Designing a nanobody against a Pseudomonas PII-like signaling protein

A histidine in a surface loop is the landmark of this site on a PII-like signaling protein from Pseudomonas. The binder is a nanobody of 117 residues. All structures and binding changes here are a computer model's predictions rather than experimental observations.

Target sequence: MNGFQLTFFTEQSTNYQHLPLGEWLVDFAKRQGVLGATLVSGTEGLDHLGHLHTAHFLSGADHPVTVTISTDEIGCDRLLEALAKESFSLSHIKLPIEYGRVGQAKN

Starting nanobody: QVQLAESGGGLVQPGGSLRLSCSASGGDIDEYSVGWYRQAPGKQRELVASIGPPGSDLTNYADSVKGRFTISRDNVEKRVYLEMNNLKPEDTAVYYCNAARSKDEYWGQGTQVTVSS

A model of the two together, with the target as the first chain:
Amino acid sequence: MNGFQLTFFTEQSTNYQHLPLGEWLVDFAKRQGVLGATLVSGTEGLDHLGHLHTAHFLSGADHPVTVTISTDEIGCDRLLEALAKESFSLSHIKLPIEYGRVGQAKN
Amino acid sequence: QVQLAESGGGLVQPGGSLRLSCSASGGDIDEYSVGWYRQAPGKQRELVASIGPPGSDLTNYADSVKGRFTISRDNVEKRVYLEMNNLKPEDTAVYYCNAARSKDEYWGQGTQVTVSS
């Protein structure tokens, strides 16, 4: 199956519409009907402005956060078009993927 | 123009409960993410709880109120509620609702909550 993986970069302290932006993105992806979404807090990251973010120096404050969303081909365009209507600007990576299932369900 | 109205504030004893309500006129609160904020005398306004728009399961709470406060939405009555249980004197503040979406954001005028014996 062909699709796309979108990765968005934000921070734990960044809010949108009263909600942490990373969690908002996962919830928004759920409402759009994507294949899956994962929120990950990092310990260290370099942003697009060259700023180093690290949990060690910002302990309990502002962790780098990534949100990775997997879509089919049509779902990617739909998600990005829907996000374009929102009042934020997020850097993202769009990666072509091939996806599927492995293993054997019982009964 | 959307206007928000808070209600349900009042005086209550420690350990008591109140339910705050937020509604909109000139618009539909069900088009918005809603946050409840509070401001005590001499302190900065702080986010207490928030709920995403309809269709969202997302809620968020300040650490100081987790397990005691519950935010919810009633799509029939077009209201957002803050249920406050096991109230403490430090919960005394003016409580404000804020409705936000990509296009616009509105504040209510606030309702006083006083927790005192």
């Amino acid at each position: 199956m062909n699709g796309f993986q979108l990765t968005f970069f934000t921070e734990q302290s960044t809010n949108y519409q009263h909600l942490p932006l990373g969690e908002w993105l996962v919830d928004f992806a759920k409402r759009q009907g994507v294949l899956g979404a994962t929120l990950v807090s990092g310990t260290e990251g370099l942003d697009h402005l060259g700023h180093l973010h690290t949990a060690h120096f910002l302990s309990g404050a502002d962790h780098p956060v990534t949100v990775t969303i997997s879509t089919d081909e049509i779902g990617c365009d739909r998600l990005l078009e829907a996000l374009a209507k929102e009042s934020f600007s997020l850097s993202h990576i769009k990666l072509p993927i091939e996806y599927g299932r492995v293993g054997q369900a019982k009964n | 123009q959307v206007q928000l109205a808070e209600s349900g504030g009042g005086l209550v004893q420690p350990g008591g409960s109140l339910r705050l309500s937020c509604s909109a006129s000139g618009g539909d609160i069900d088009e918005y993410s809603v946050g409840w904020y509070r401001q005590a005398p001499g302190k900065q306004r702080e986010l207490v709880a928030s709920i995403g728009p309809p269709g969202s399961d997302l809620t968020n709470y300040a650490d100081s109120v987790k397990g005691r406060f519950t935010i919810s939405r009633d799509n029939v009555e077009k209201r957002v509620y803050l249920e406050m249980n096991n109230l403490k004197p430090e919960d005394t503040a003016v409580y404000y609702c804020n409705a936000a979406r990509s296009k616009d954001e509105y504040w209510g005028q606030g309702t006083q909550v006083t927790v005192s014996s």

Numbering is sequential along each chain and follows no antibody scheme. At the outset, the histidine, target His18, is surrounded by binder Tyr37, Ser50, Asn98 and Ala100. The nanobody's CDR2 loop lies against a target helix bearing Glu23, Asp27 and Lys30, while CDR3 reaches target Glu86. Each candidate adds mutations to the incumbent, the best nanobody so far, and is compared with it.

Problem: Is Ile51Asn+Ser56Asn predicted to harm or help the complex?

Solution: It is predicted to be very harmful. In CDR2, Ser56 hydrogen-bonds to target Asp27, while Ile51 has no consistent target contact. The candidate cannot be placed reliably, so its contacts are unknown. Either a disturbed hydrogen bond or the loss of a hydrophobic support for the loop could be responsible.

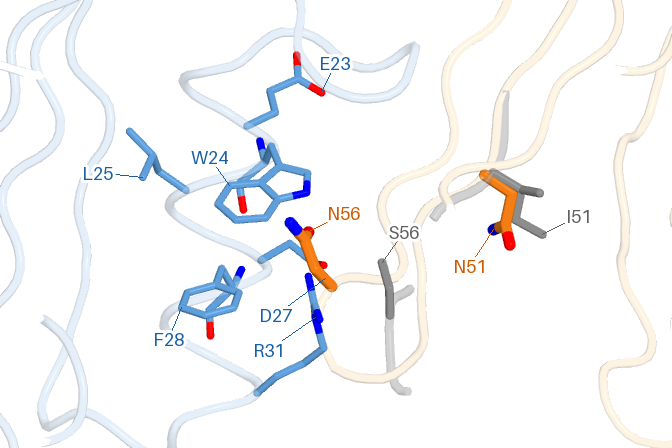
Ile51Asn+Ser56Asn is laid onto the earlier pose near target Trp24, Asp27 and Arg31, with old side chains gray, new ones orange and target residues blue. Here and below, any dashes link polar atoms that lie close in one sampled model; the discussion ignores those that don't recur across predictions.

Problem: Before Ala100Gly+Arg101Asn is ordered, is it expected to hurt binding?

Solution: Yes, predicted binding suffers badly. In CDR3, Ala100 rests against target His18 and Arg101 only grazes target Gln17. No trustworthy pose emerges. Glycine removes a methyl group and may loosen the loop, but the two mutations cannot be judged separately.

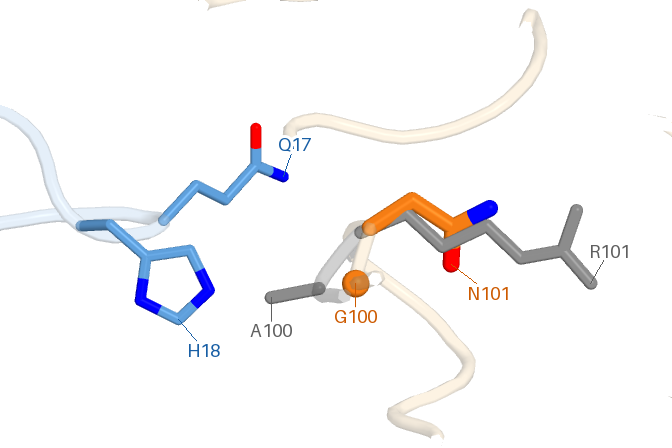
Ala100Gly+Arg101Asn is shown with target Gln17 and His18.

Problem: Does the Ser56Gly variant lose predicted affinity?

Solution: Yes, the model has it losing affinity, and its position on the target becomes uncertain. Glycine lacks the hydroxyl that serine offers target Asp27. This lone mutation suggests that the hydrogen bond matters, although added flexibility in CDR2 may contribute.

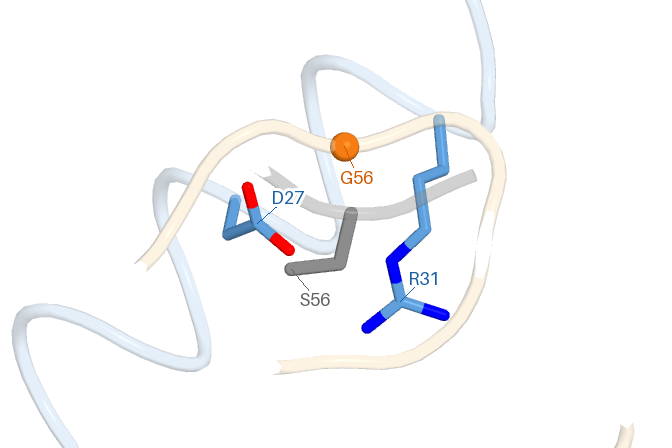
Ser56Gly is shown with target Asp27 and Arg31.

Problem: Would Ser102Lys disrupt binding in the model?

Solution: No, predicted binding looks undisturbed. Ser102 in CDR3 lies against target Glu86. Lysine instead lies along target Lys85 and makes a backbone hydrogen bond to target Ser87, while binder Ala100 and Lys103 pick up contacts nearby. No salt bridge to Glu86 appears, and the exchange seems to break even. The incumbent stays.

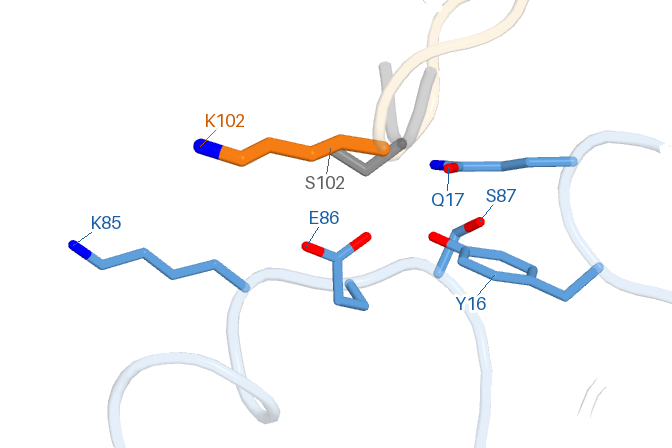
Ser102Lys is shown with target Lys85, Glu86 and Ser87.

Problem: Rate Ser50Ala+Ile51Thr as positive, negative or null for predicted affinity.

Solution: Strongly negative, most likely. Ser50 in CDR2 touches target His18 and hydrogen-bonds to its backbone, a bond alanine's side chain cannot make. That is a plausible cause, but the model finds no dependable pose, and replacing Ile51 may also unsettle the loop.

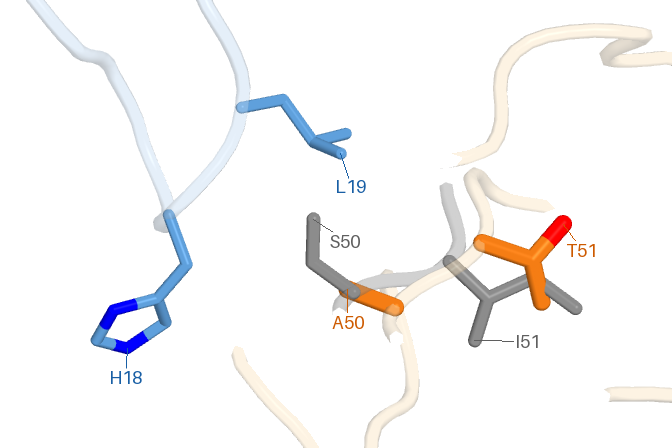
Ser50Ala+Ile51Thr is shown with target His18 and Leu19.

Problem: Does the model find Ser33Thr harmful or helpful?

Solution: Very harmful, by its estimate. Ser33 in CDR1 sits against target Gln17 and hydrogen-bonds to it. Threonine keeps a hydroxyl, yet the candidate has no convincing placement. Branching so close to the backbone may crowd this spot or misdirect the hydroxyl.

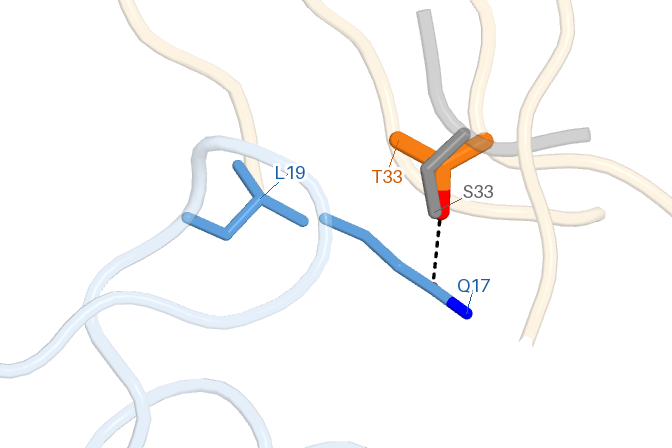
Ser33Thr is shown with target Gln17 and Leu19.

Problem: Would ordering Gly55Pro mean weaker predicted binding?

Solution: Yes, much weaker. Gly55 only brushes target Arg31, so lost contact explains little, and the candidate's pose is unresolved. Glycine allows backbone angles that proline forbids, so the mutation may distort the CDR2 turn leading into Ser56.

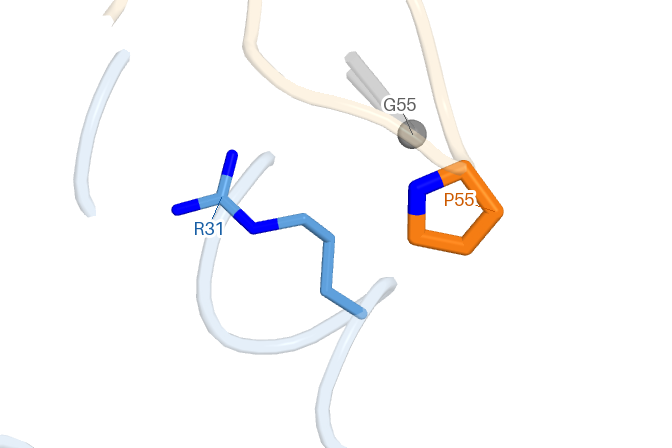
Gly55Pro is shown with target Arg31.

Problem: Does Pro54Ala+Asp57Tyr give up any computed affinity?

Solution: No, it gains computed affinity and becomes the incumbent. Asp57 in CDR2 forms a salt bridge with target Lys30 and a backbone hydrogen bond to target Asp27. Tyrosine keeps the backbone bond and trades the bridge for packing against both residues. Binder Leu47 also reaches target His18. Covering the helix with a ring, and removing a negative charge near Asp27, may outweigh the bridge. Position 54 makes no lasting contact before or after, but could share the credit by reshaping the loop.

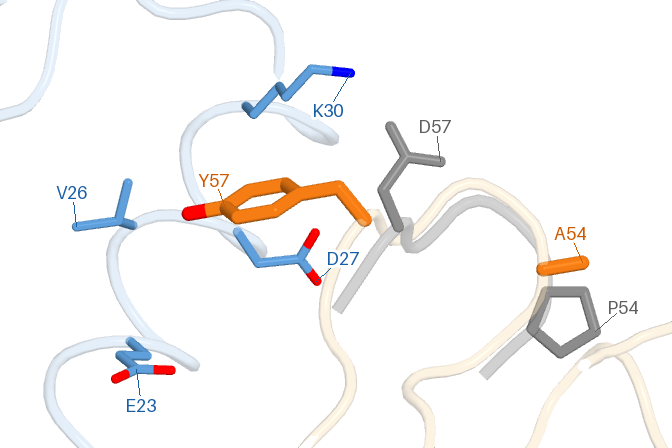
Pro54Ala+Asp57Tyr is shown with target Glu23, Val26, Asp27 and Lys30.

Problem: Would Asn98Ser disrupt the modelled binding?

Solution: No, it enhances predicted binding and joins the incumbent. At the base of CDR3, serine preserves asparagine's hydrogen bonds and packing with target His18. The differences lie elsewhere: Ala100 meets target Gln17, and Ser102 now hydrogen-bonds to target Tyr16 and Glu86 in place of packing on the latter. Ser33 loses its bond to Gln17, and Leu47 leaves His18. The smaller side chain may let CDR3 settle more comfortably.

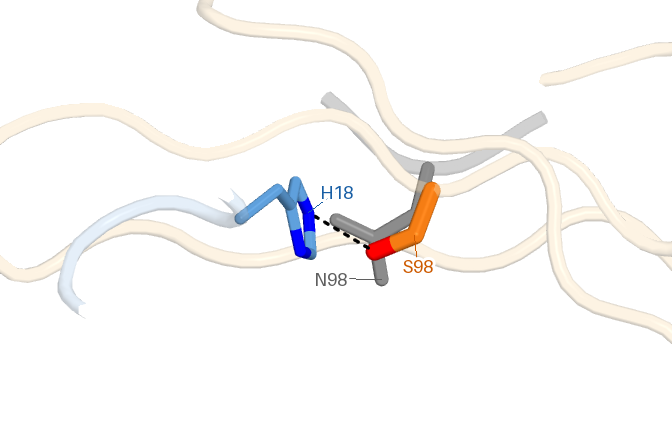
Asn98Ser is shown with target His18.

Problem: Is Gly52Phe+Leu58Glu positive, negative or null for expected affinity?

Solution: Heavily negative, most likely. In CDR2, Gly52 hardly reaches target Leu19, whereas phenylalanine presses against target Leu19, Glu23, Trp24 and Asp27. Leu58 covers Leu19, Glu23 and Asp27, but glutamate gives up that packing and brings a like charge near Glu23. Binder Tyr57 loses its bond to Asp27 and its contact with target Lys30, and Ser102 its bond to target Tyr16, though Ser33 gains contacts. Repulsion, crowding by the ring, or both may be at work.

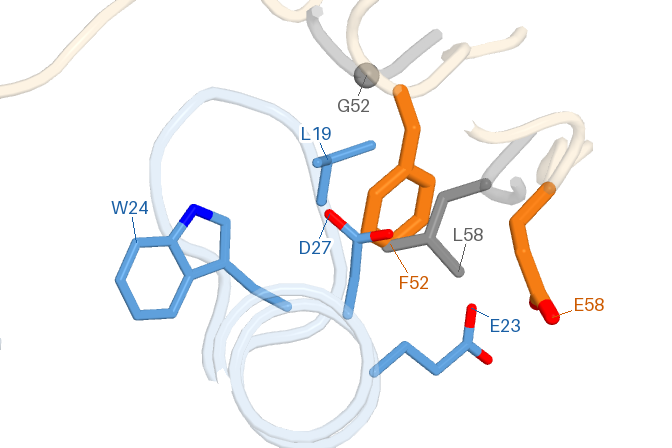
Gly52Phe+Leu58Glu is shown with target Leu19, Glu23, Trp24 and Asp27.

Problem: Is Ser33Asn+Ser102Tyr computed to harm or help the complex?

Solution: It is computed to help, and both mutations enter the incumbent. Ser33 now merely touches target Gln17, while asparagine hydrogen-bonds to target Gln17 and Trp24 and also contacts target Leu19. Unlike threonine, it branches farther from the backbone, which may explain its fit. Tyr102 gives up serine's bonds to target Tyr16 and Glu86, lies across target Lys85 and Glu86, and makes backbone bonds to target Gln17 and Ser87. Binder Ser50, Pro53 and Leu58 gain contacts with target Leu19, Arg31 and Trp24 respectively, while Ala100 slips off target His18. Neither mutation can claim the gain alone.

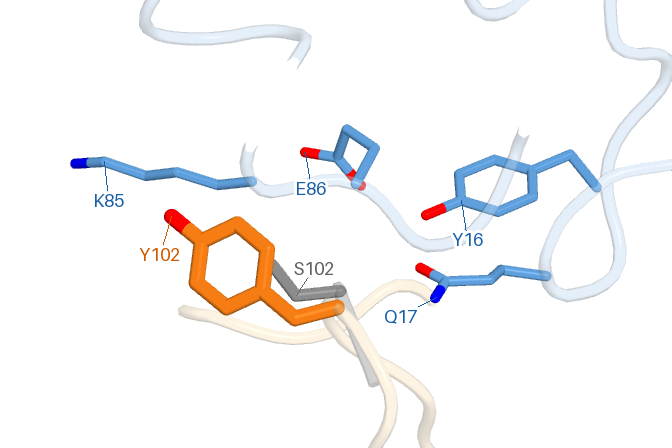
Ser102Tyr is shown with target Tyr16, Gln17, Lys85 and Glu86.

Problem: Before Lys103Arg goes on the order sheet, does it hurt predicted binding?

Solution: No, the prediction is essentially neutral. Both side chains at this CDR3 position are positive and only skim target Ser87, so little seems to change. The incumbent is kept.

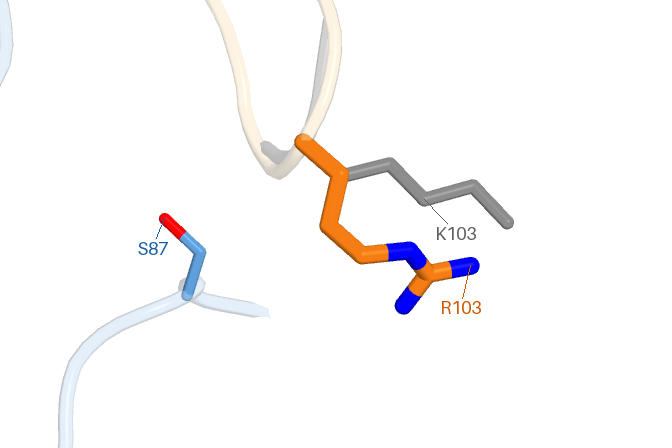
Lys103Arg is shown with target Ser87.

Problem: Is the Ser50Asn+Leu58Arg variant expected to lose affinity?

Solution: Yes, a large loss is predicted. Ser50 fits against target His18 and Leu19, and Leu58 covers target Leu19, Glu23, Trp24 and Asp27. Arginine might seem suited to those acids, but no credible pose results. Asparagine may be too large for its slot, or arginine a poor match for the hydrophobic part of the patch.

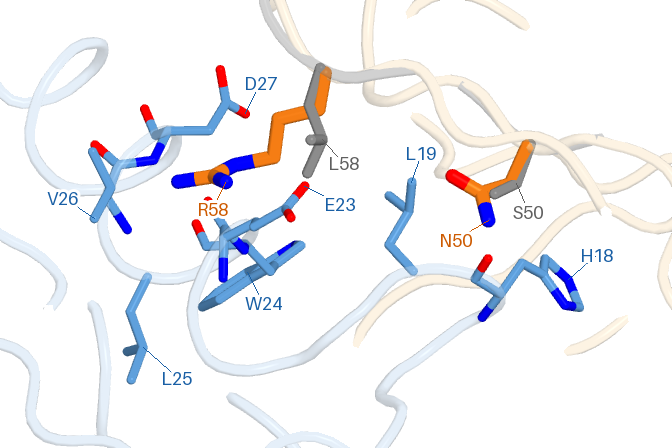
Ser50Asn+Leu58Arg is laid onto the earlier pose near target His18, Leu19, Glu23, Trp24 and Asp27.

Problem: Would Ser50His disrupt binding as modelled?

Solution: Yes, predicted binding is severely disrupted. The new ring still touches target His18, but serine's bond to that residue's backbone and its contact with target Leu19 disappear. Binder Asn33 loses target Leu19 and Trp24, and binder Asn60 loses target Pro20. With the alanine and asparagine candidates, this suggests that position 50 needs both small size and a hydroxyl.

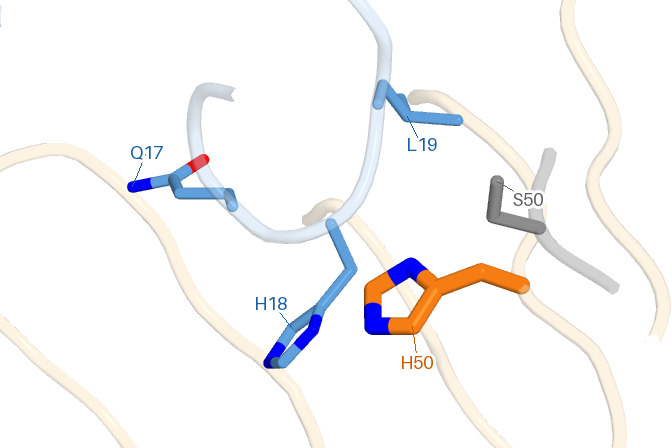
Ser50His is shown with target Gln17, His18 and Leu19.

Problem: Rate Glu105Gly as positive, negative or null for computed affinity.

Solution: Null, most likely, so the incumbent stands. Glu105 in CDR3 has only a glancing contact with target His18, and glycine has no regular contact. This side chain apparently contributes little.

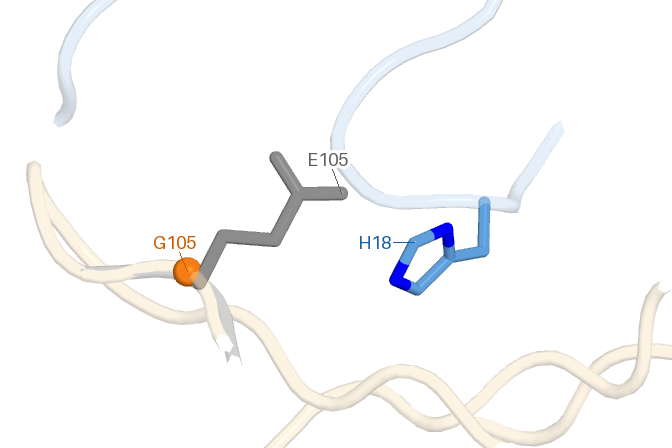
Glu105Gly is shown with target His18.

Problem: Is Leu58Met+Arg101Leu harmful or helpful in the prediction?

Solution: Very harmful, according to the model. Methionine covers the same target residues as leucine, namely Leu19, Glu23, Trp24 and Asp27, and position 101 just grazes target Gln17 either way. The contacts do not explain this result, and either mutation could be responsible.

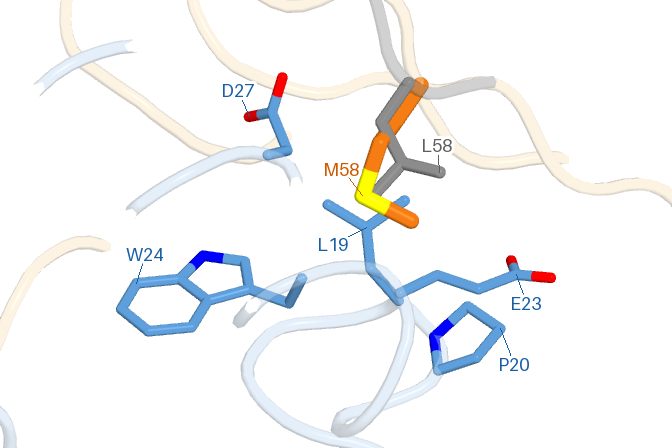
Leu58Met is shown with target Leu19, Glu23, Trp24 and Asp27.

Problem: If Ala100Gly+Tyr102Thr is ordered, is binding expected to suffer?

Solution: Yes, it is expected to suffer greatly. Ala100 rests on target Gln17, which glycine scarcely reaches. Thr102 keeps the backbone bonds to target Gln17 and Ser87 and adds one to target Tyr16, but loses tyrosine's packing on target Lys85 and Glu86. Binder Arg101 gains a backbone bond to Gln17 as Asn33 loses its bond there. The new backbone bonds apparently cannot offset the lost packing or a looser CDR3.

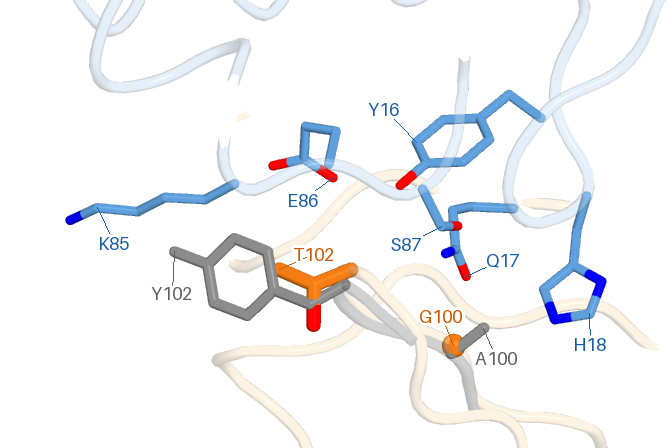
Ala100Gly+Tyr102Thr is shown with target Tyr16, Gln17, His18, Lys85, Glu86 and Ser87.

The best design overall carries Ser33Asn+Pro54Ala+Asp57Tyr+Asn98Ser+Ser102Tyr. It is predicted to bind far better than the starting nanobody, with a confidently modelled interface.

Final nanobody: QVQLAESGGGLVQPGGSLRLSCSASGGDIDEYNVGWYRQAPGKQRELVASIGPAGSYLTNYADSVKGRFTISRDNVEKRVYLEMNNLKPEDTAVYYCSAARYKDEYWGQGTQVTVSS

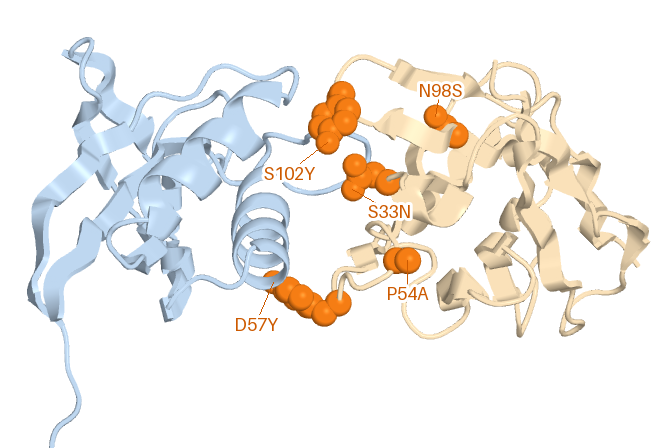
The whole final complex shows the target in pale blue and the binder in pale orange, with side chains that differ from the start as orange spheres.

Around target His18, the predictions favor small hydroxyl side chains, Ser50 and Ser98, alongside framework Tyr37. Beside it, Asn33 links target Gln17 and Trp24, Ala100 rests on Gln17, and Asn60 meets target Pro20. Along the target helix, they favor Ser56 bonding to Asp27, Tyr57 covering Asp27 and Lys30, and Leu58 on the patch around Leu19 and Trp24. At the edge, Tyr102 spans target Lys85 and Glu86. The support for Asn33, Tyr57, Leu58, Ala100 and Tyr102 comes from paired mutations and is less certain.

The predictions argue against bulk at binder position 50, threonine at 33, proline at 55 and glycine at 56. More tentatively, they discourage polar residues at 51, a large ring at 52, charge at 58, glycine at 100 and replacing Arg101. Positions 103 and 105 tolerate the changes tried. Overall, the model favors a close, small-residue fit around the target's histidine, with aromatic packing on either side.